An exposed loop leucine, followed by a tyrosine, a proline and another tyrosine, marks this site on a bacterial HIT family hydrolase. The design facing it is a helical minibinder of 74 residues.

Target sequence: MTYVEDTDREDEACPFCITIDQENSLPGLVVHTGNTSYVSLNLYPYNNGHLLVLPFRHVSDLVELTQEEASEMMAFLVEARTVLEKALVPDGYNIGTNLGSAAGAGIPGHVHFHVVPRWNGDTNFMPVTGDVKVLPETLAQTRERITTAWKNL

Starting binder: SEEEKALEMYDKLRVIALQFDENDPELNSEKAKEILETYLEYYPGANKKDLGKFLYFIRIQFGDMVGRYLEPFV

Backbone model:
Amino acid sequence: MTYVEDTDREDEACPFCITIDQENSLPGLVVHTGNTSYVSLNLYPYNNGHLLVLPFRHVSDLVELTQEEASEMMAFLVEARTVLEKALVPDGYNIGTNLGSAAGAGIPGHVHFHVVPRWNGDTNFMPVTGDVKVLPETLAQTRERITTAWKNL
Amino acid sequence: SEEEKALEMYDKLRVIALQFDENDPELNSEKAKEILETYLEYYPGANKKDLGKFLYFIRIQFGDMVGRYLEPFV
């Protein structure tokens, strides 16, 4: 039962539950916050510009979102797409969410949207030196580009 | 700063996670140990609660396979 939801057992440890209790989050990933939701970097696997848009509340499905949450999260998806264009100049985007473990959600208990910048020919990995994959820049560099672009909206 | 320290660690963890091979459980076990060792280099005082949060972070960021190999060491 790899992807069976267990929201009651994971609420205290959920890394997406960051609003009031920063003890649940690892530092440095949040790039933008709003009244009901926030935007975070996603590290997996090779794409530095992959962003997540999430409500602060630990809810598992779109039907549980308040109107304020849904409205703000949609605005943040638009902003994230705009920011990624300015910061990284991708060729395109995948935007969407996976609801439930059967759809491949990593944390099915906390709904999140993906905003994934894409470049022509970006299938799996950047060119490698030897047997180690080479990332194009550090996460700190990418975070700075994104946060700077967001400030200038 | 704390954010700079964490981001540096994340860069190292990503390099290790990319080396996992679903067809090589011995390699994966060795790489999972490297993940834990890397975390402890940055957070040497981590307690059991901290390690639980780290395991969950790894499952979310790098997937269930990587998390499964890390779990026995945490």
């Amino acid at each position: 039962m790899t992807y069976v939801e267990d929201t009651d057992r994971e609420d205290e440890a959920c890394p997406f539950c960051i609003t009031i209790d920063q003890e649940n989050s690892l530092p440095g990933l949040v790039v933008h916050t709003g009244n009901t939701s926030y935007v975070s970097l996603n590290l997996y696997p090779y794409n530095n510009g992959h962003l997540l848009v999430l409500p602060f509340r630990h809810v598992s499905d779109l039907v549980e979102l308040t109107q304020e949450e849904a409205s703000e999260m949609m605005a943040f998806l638009v902003e994230a797409r705009t920011v990624l264009e300015k910061a990284l100049v991708p060729d395109g985007y995948n935007i969407g969410t996976n609801l439930g473990s059967a759809a491949g959600a990593g944390i099915p208990g906390h709904v999140h949207f993906h905003v994934v910048p894409r470049w022509n020919g970006d299938t799996n990995f950047m060119p490698v030196t030897g047997d180690v994959k080479v990332l194009p820049e550090t996460l700190a560099q990418t975070r700075e580009r994104i946060t700077t672009a967001w400030k200038n909206l | 700063s704390e954010e700079e320290k964490a981001l540096e660690m994340y860069d190292k963890l990503r390099v290790i996670a990319l080396q996992f091979d679903e067809n090589d459980p011995e390699l994966n076990s060795e790489k999972a140990k490297e993940i834990l060792e890397t975390y402890l280099e940055y957070y040497p005082g981590a307690n059991k609660k901290d390690l639980g949060k780290f395991l969950y972070f790894i499952r979310i960021q790098f997937g269930d396979m990587v998390g499964r190999y890390l779990e026995p060491f945490v």

That leucine is target L43. Binder helices 1 and 3 meet over it, with helix 1 reaching toward target L139 and R143, and helix 3 toward the target loop carrying A13 and P15. Each mutant is built on and compared with the incumbent, the best design so far. All structures here are modeled, so read every effect on binding as a prediction, not a measurement.

## Mutant 1

E2→P/L7→F/V15→L is predicted to bind worse than the starting design. Binder L7 normally sits against target G28, L139, A140 and R143, while E2 and V15 only graze the target. The mutant has no reliable modeled placement. Crowding by phenylalanine is plausible, but its effect cannot be separated from the other replacements.

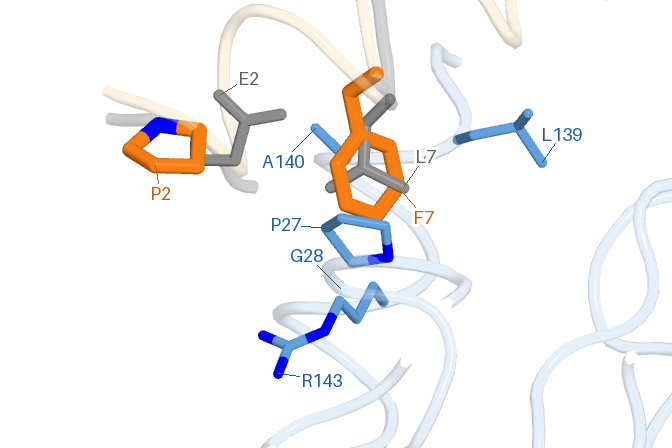
L7→F and E2→P, with old side chains gray, new ones orange, and target P27, G28, L139, A140 and R143 blue. Dashes in these pictures mark polar contacts in a single prediction; the text follows the consensus of the predictions, so the two can differ.

## Mutant 2

With E3→L, predicted affinity is much lower. Binder E3, near the start of helix 1, lies against target G28 and forms a salt bridge with target R143. Leucine cannot supply that charge pairing, which is the likely cost, although the mutant's own contacts are uncertain.

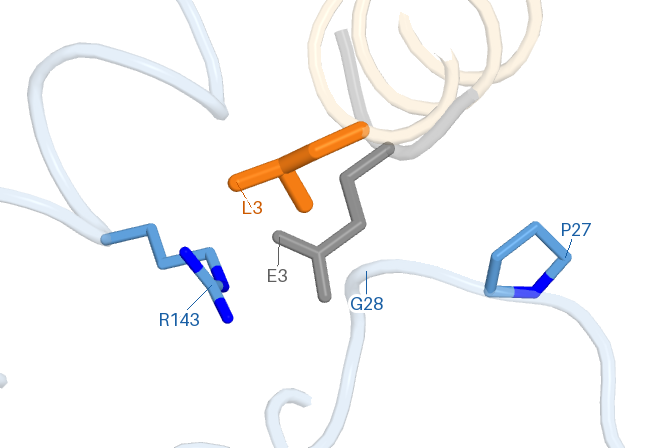
E3→L overlaid on the incumbent's pose, near target P27, G28 and R143.

## Mutant 3

D11→L/Y56→H is predicted to be severely damaging. Binder D11 touches target T138 and hydrogen bonds to the backbone of target L139, while binder Y56 covers target A13 and P15. Leucine's side chain cannot make that bond, and histidine offers a smaller, more polar ring. Either could be responsible, and no dependable pose emerges.

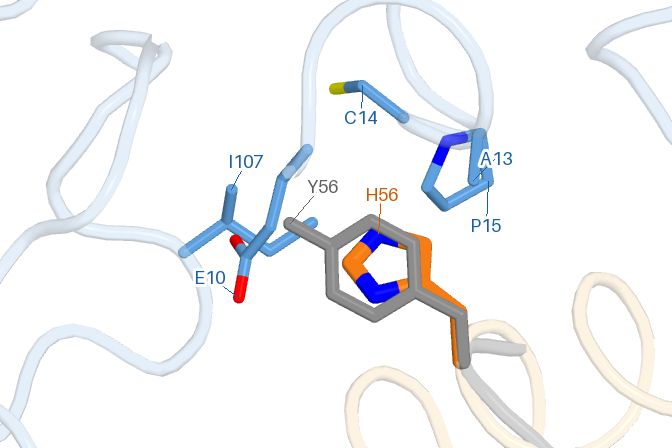
Y56→H overlaid on the incumbent's pose, near target A13, C14, P15 and I107.

## Mutant 4

L7→G is predicted to bind far worse. Glycine removes the side chain that fills the space between target G28 and the target helix bearing L139, and it also tends to destabilize helices. Both effects may contribute, though the model cannot place this mutant with confidence.

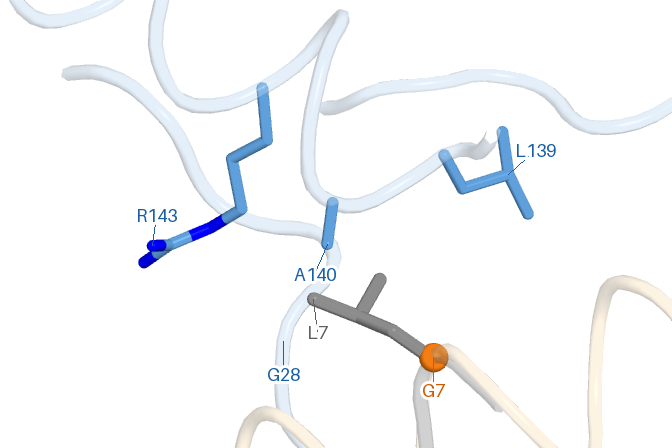
L7→G superimposed on the incumbent's pose, with target G28, L139, A140 and R143.

## Mutant 5

For L7→H, predicted affinity falls sharply. The new contacts are uncertain, but histidine retains considerable bulk, so simply occupying the space beside target L139 and A140 seems insufficient. Together with the glycine result, this suggests a preference for leucine's nonpolar character and shape.

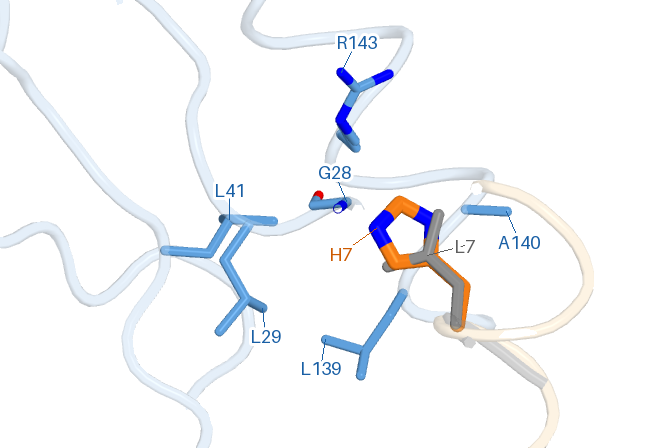
L7→H superimposed on the incumbent's pose, among target G28, L29, L41, L139, A140 and R143.

## Mutant 6

L18→M is predicted to be tolerated, with essentially no change in binding. Binder L18 only brushes target P45 and K133 at this stage, whereas methionine rests against target Y46. One modest hydrophobic contact apparently substitutes for another, and the replacement is not carried forward.

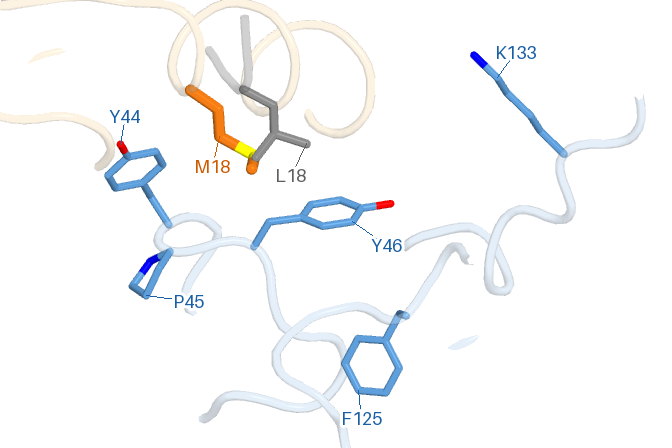
L18→M beside target Y44, P45, Y46, F125 and K133.

## Mutant 7

D11→E is predicted to be highly damaging. The charge is preserved, but the side chain grows by a methylene group. Aspartate's short reach probably suits the hydrogen bond to the target L139 backbone, an idea also compatible with mutant 3. There is no trustworthy pose to confirm it.

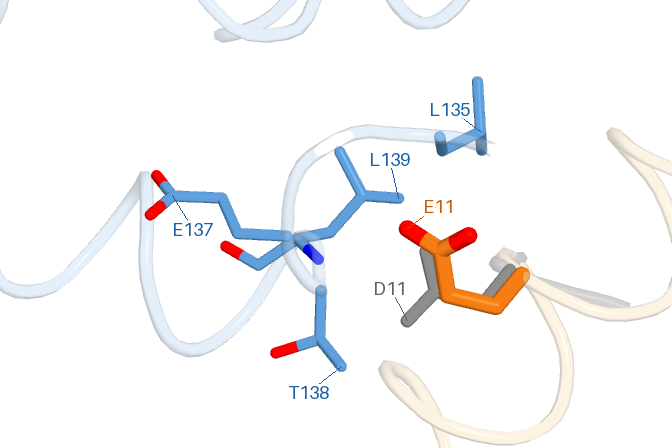
D11→E laid onto the incumbent's pose, near target L135, E137, T138 and L139.

## Mutant 8

E2→F/L7→H/R14→F gives much lower predicted affinity. L7→H was already strongly unfavorable alone and could account for this. With no reliable pose, little can be concluded about binder E2 at the rim or binder R14, which lies against target L135 and L139 in the incumbent.

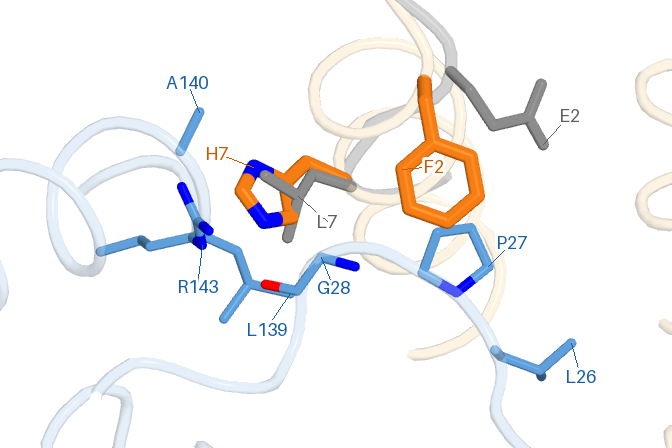
L7→H and E2→F laid onto the incumbent's pose, near target P27, G28, L139 and R143.

## Mutant 9

F62→I is predicted to be advantageous, and this mutant replaces the starting design as incumbent. On binder helix 3, phenylalanine touched target L43 and Y44, while isoleucine keeps only L43. The binder shifts, bringing its R14 against target P45 and its L18 against target P45 and Y46, while its I60 leaves target P15. The smaller side chain may let helix 1 settle closer to the loop, so a local loss of contact can pay off elsewhere.

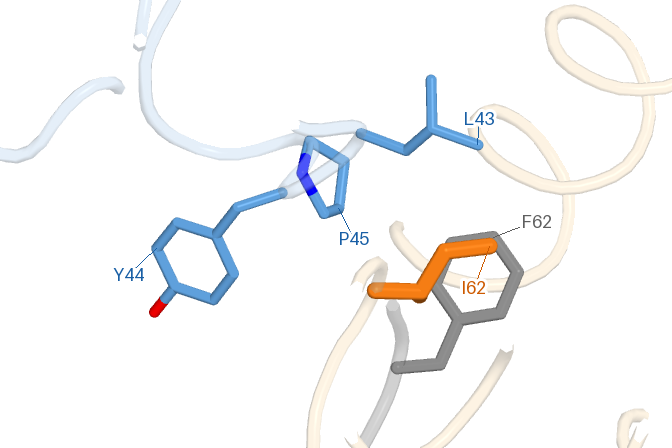
F62→I beside target L43, Y44 and P45.

## Mutant 10

G52→F/L55→S/M65→E is predicted to bind better, and all three replacements join I62 in the incumbent. None of the old residues had a steady target contact. Now binder F52 grazes target A13 and binder E65 grazes target Y44, while S55 stays out of contact.

Elsewhere, binder K53 gains target I18 and binder I60 regains target P15, although some contacts disappear, including the hydrogen bond from K53 to target N24. Helix 3 may be seated better, but no single replacement can take the credit.

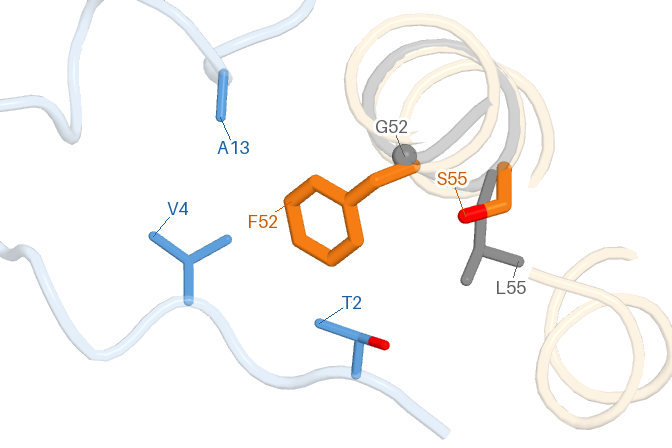
G52→F and L55→S, with target T2, V4 and A13.

## Mutant 11

Predicted affinity is far lower with L18→K/K53→R. Binder L18 now nestles among target P45, Y46, M126, K133 and L135, and binder K53 leans on target I18. Putting lysine into a largely nonpolar patch beside another lysine looks costly. However, the mutant's placement is uncertain, and the arginine may contribute too.

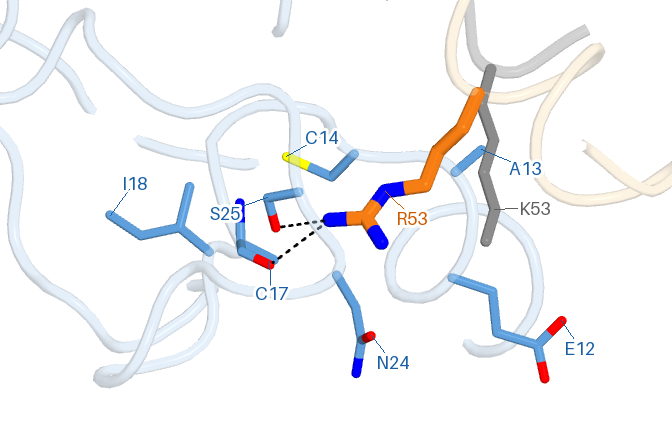
K53→R near target E12, A13, I18, N24 and S25.

## Mutant 12

L18→F/F57→D is predicted to bind much worse. Binder F57 covered target L26, L29 and L43. Aspartate touches target P15 and L26 and hydrogen bonds to target S25, but abandons the other leucines. Binder F18 stays on its patch, trading target M126 and K133 for P127.

The pose shifts, and binder R14 loses its hold on target L43, including a backbone hydrogen bond. A charge in the leucine cluster is the likelier problem, though neither replacement is tested alone.

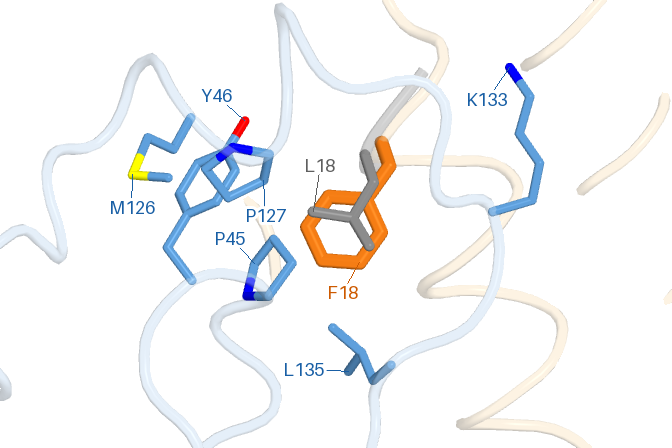
L18→F among target P45, Y46, M126, P127, K133 and L135.

## Mutant 13

L7→F/Y10→M/E71→Y is predicted to be very damaging. Binder Y10 lies among target L26, L29, L43 and L139 and hydrogen bonds to the target backbone at L26 and P27. Methionine has neither its ring nor its hydroxyl. The sensitive binder L7 also changes, while E71 has no steady contact to lose. No convincing pose emerges, and the blame cannot be divided.

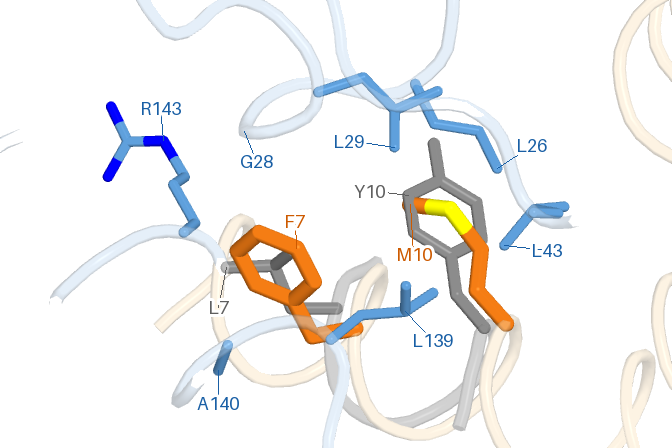
Y10→M and L7→F, with target L26, G28, L29, L43 and L139.

## Mutant 14

I62→F lowers predicted affinity. The restored phenylalanine touches target Y44 instead of L43. Despite some new contacts elsewhere, binder R14 loses its hydrogen bond to the target L43 backbone and its contact with target P45, and binder V15 leaves target L135. This reversal supports the idea that position 62 influences how helix 1 sits, and I62 stays.

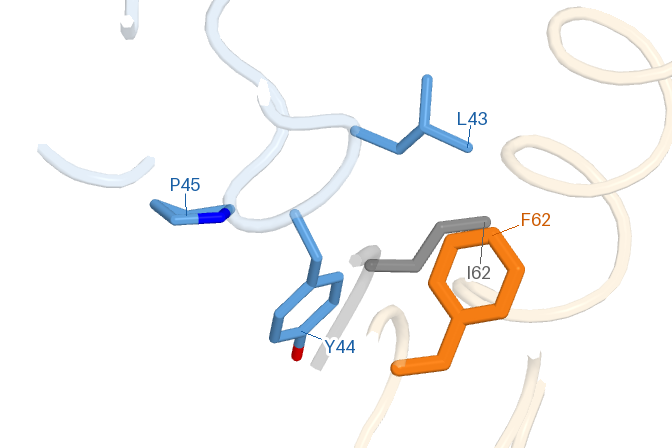
I62→F next to target L43, Y44 and P45.

## Mutant 15

A6→V is predicted to bind worse. Both side chains rest on target P27, but with valine present, binder Y10 no longer packs against that proline. The branched side chain may hold the loop slightly away, and valine also suits a helix less well than alanine does.

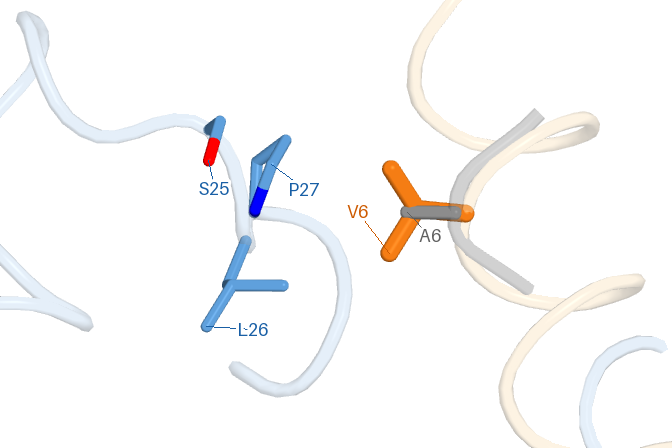
A6→V beside target S25, L26 and P27.

## Mutant 16

With R59→Y/Q61→M, predicted affinity is much higher, and both replacements are kept. Binder Q61 lay against target L43. Methionine keeps that contact and the main-chain hydrogen bonds with target L43 and Y44, and also reaches target F16, L26 and L52. Binder Y10 gives up its contacts with target L26 and its packing against P27.

Filling a hydrophobic pocket with a flexible, nonpolar side chain is the natural explanation. Binder position 59 has no steady target contact before or after, but an indirect contribution cannot be excluded.

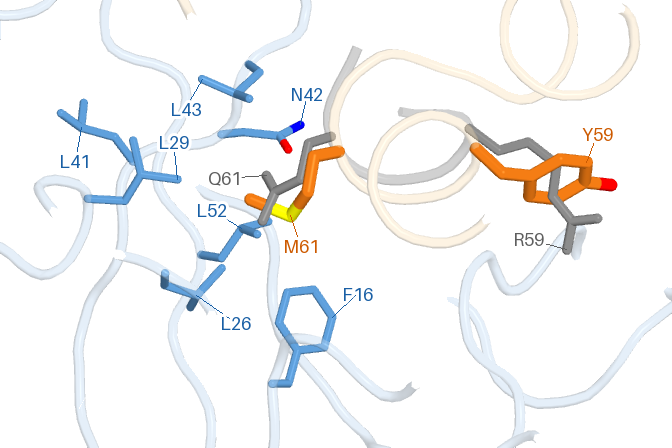
Q61→M and R59→Y, with target F16, L26, L29, L43 and L52.

## What the predictions favor

Mutant 16 is the best design overall, carrying G52→F/L55→S/R59→Y/Q61→M/F62→I/M65→E. It is predicted to bind far better than the start, and its interface is modeled with confidence.

Final binder: SEEEKALEMYDKLRVIALQFDENDPELNSEKAKEILETYLEYYPGANKKDLFKFSYFIYIMIGDEVGRYLEPFV

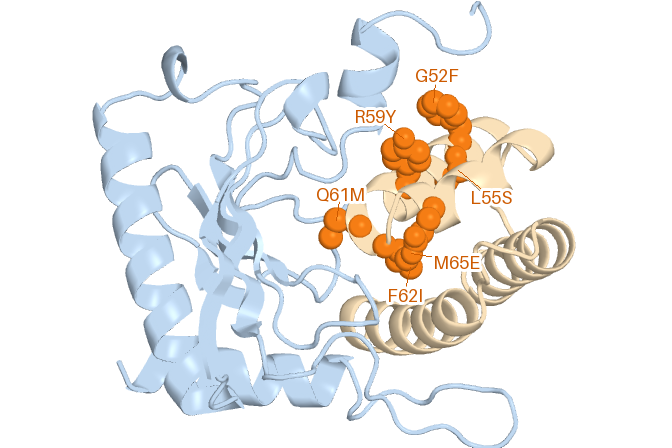
The final complex, with the target pale blue, the binder pale orange and side chains that differ from the start as orange spheres.

On binder helix 1, the predictions favor the original residues: an acid at position 3 near target R143, a small alanine at 6 against target P27, leucine at 7, and a short aspartate at 11 for the target L139 backbone. Binder Y10 and R14 combine packing with hydrogen bonds to the target backbone, though they are only changed alongside other residues. Position 18 appears to suit a nonpolar side chain near target P45 and Y46.

On binder helix 3, they favor hydrophobic coverage around target L43: phenylalanine at 57, methionine at 61 reaching toward target F16 and L52, and isoleucine at 62. Binder Y56 and I60 cover the target loop around P15. Of these preferences, only the one at 62 is isolated by single replacements.

The predictions argue against removing the acid at binder position 3, enlarging 6, 11 or 62, and putting glycine or histidine at 7. More tentatively, they also disfavor charges at 18 and 57, where the target offers mostly nonpolar surface.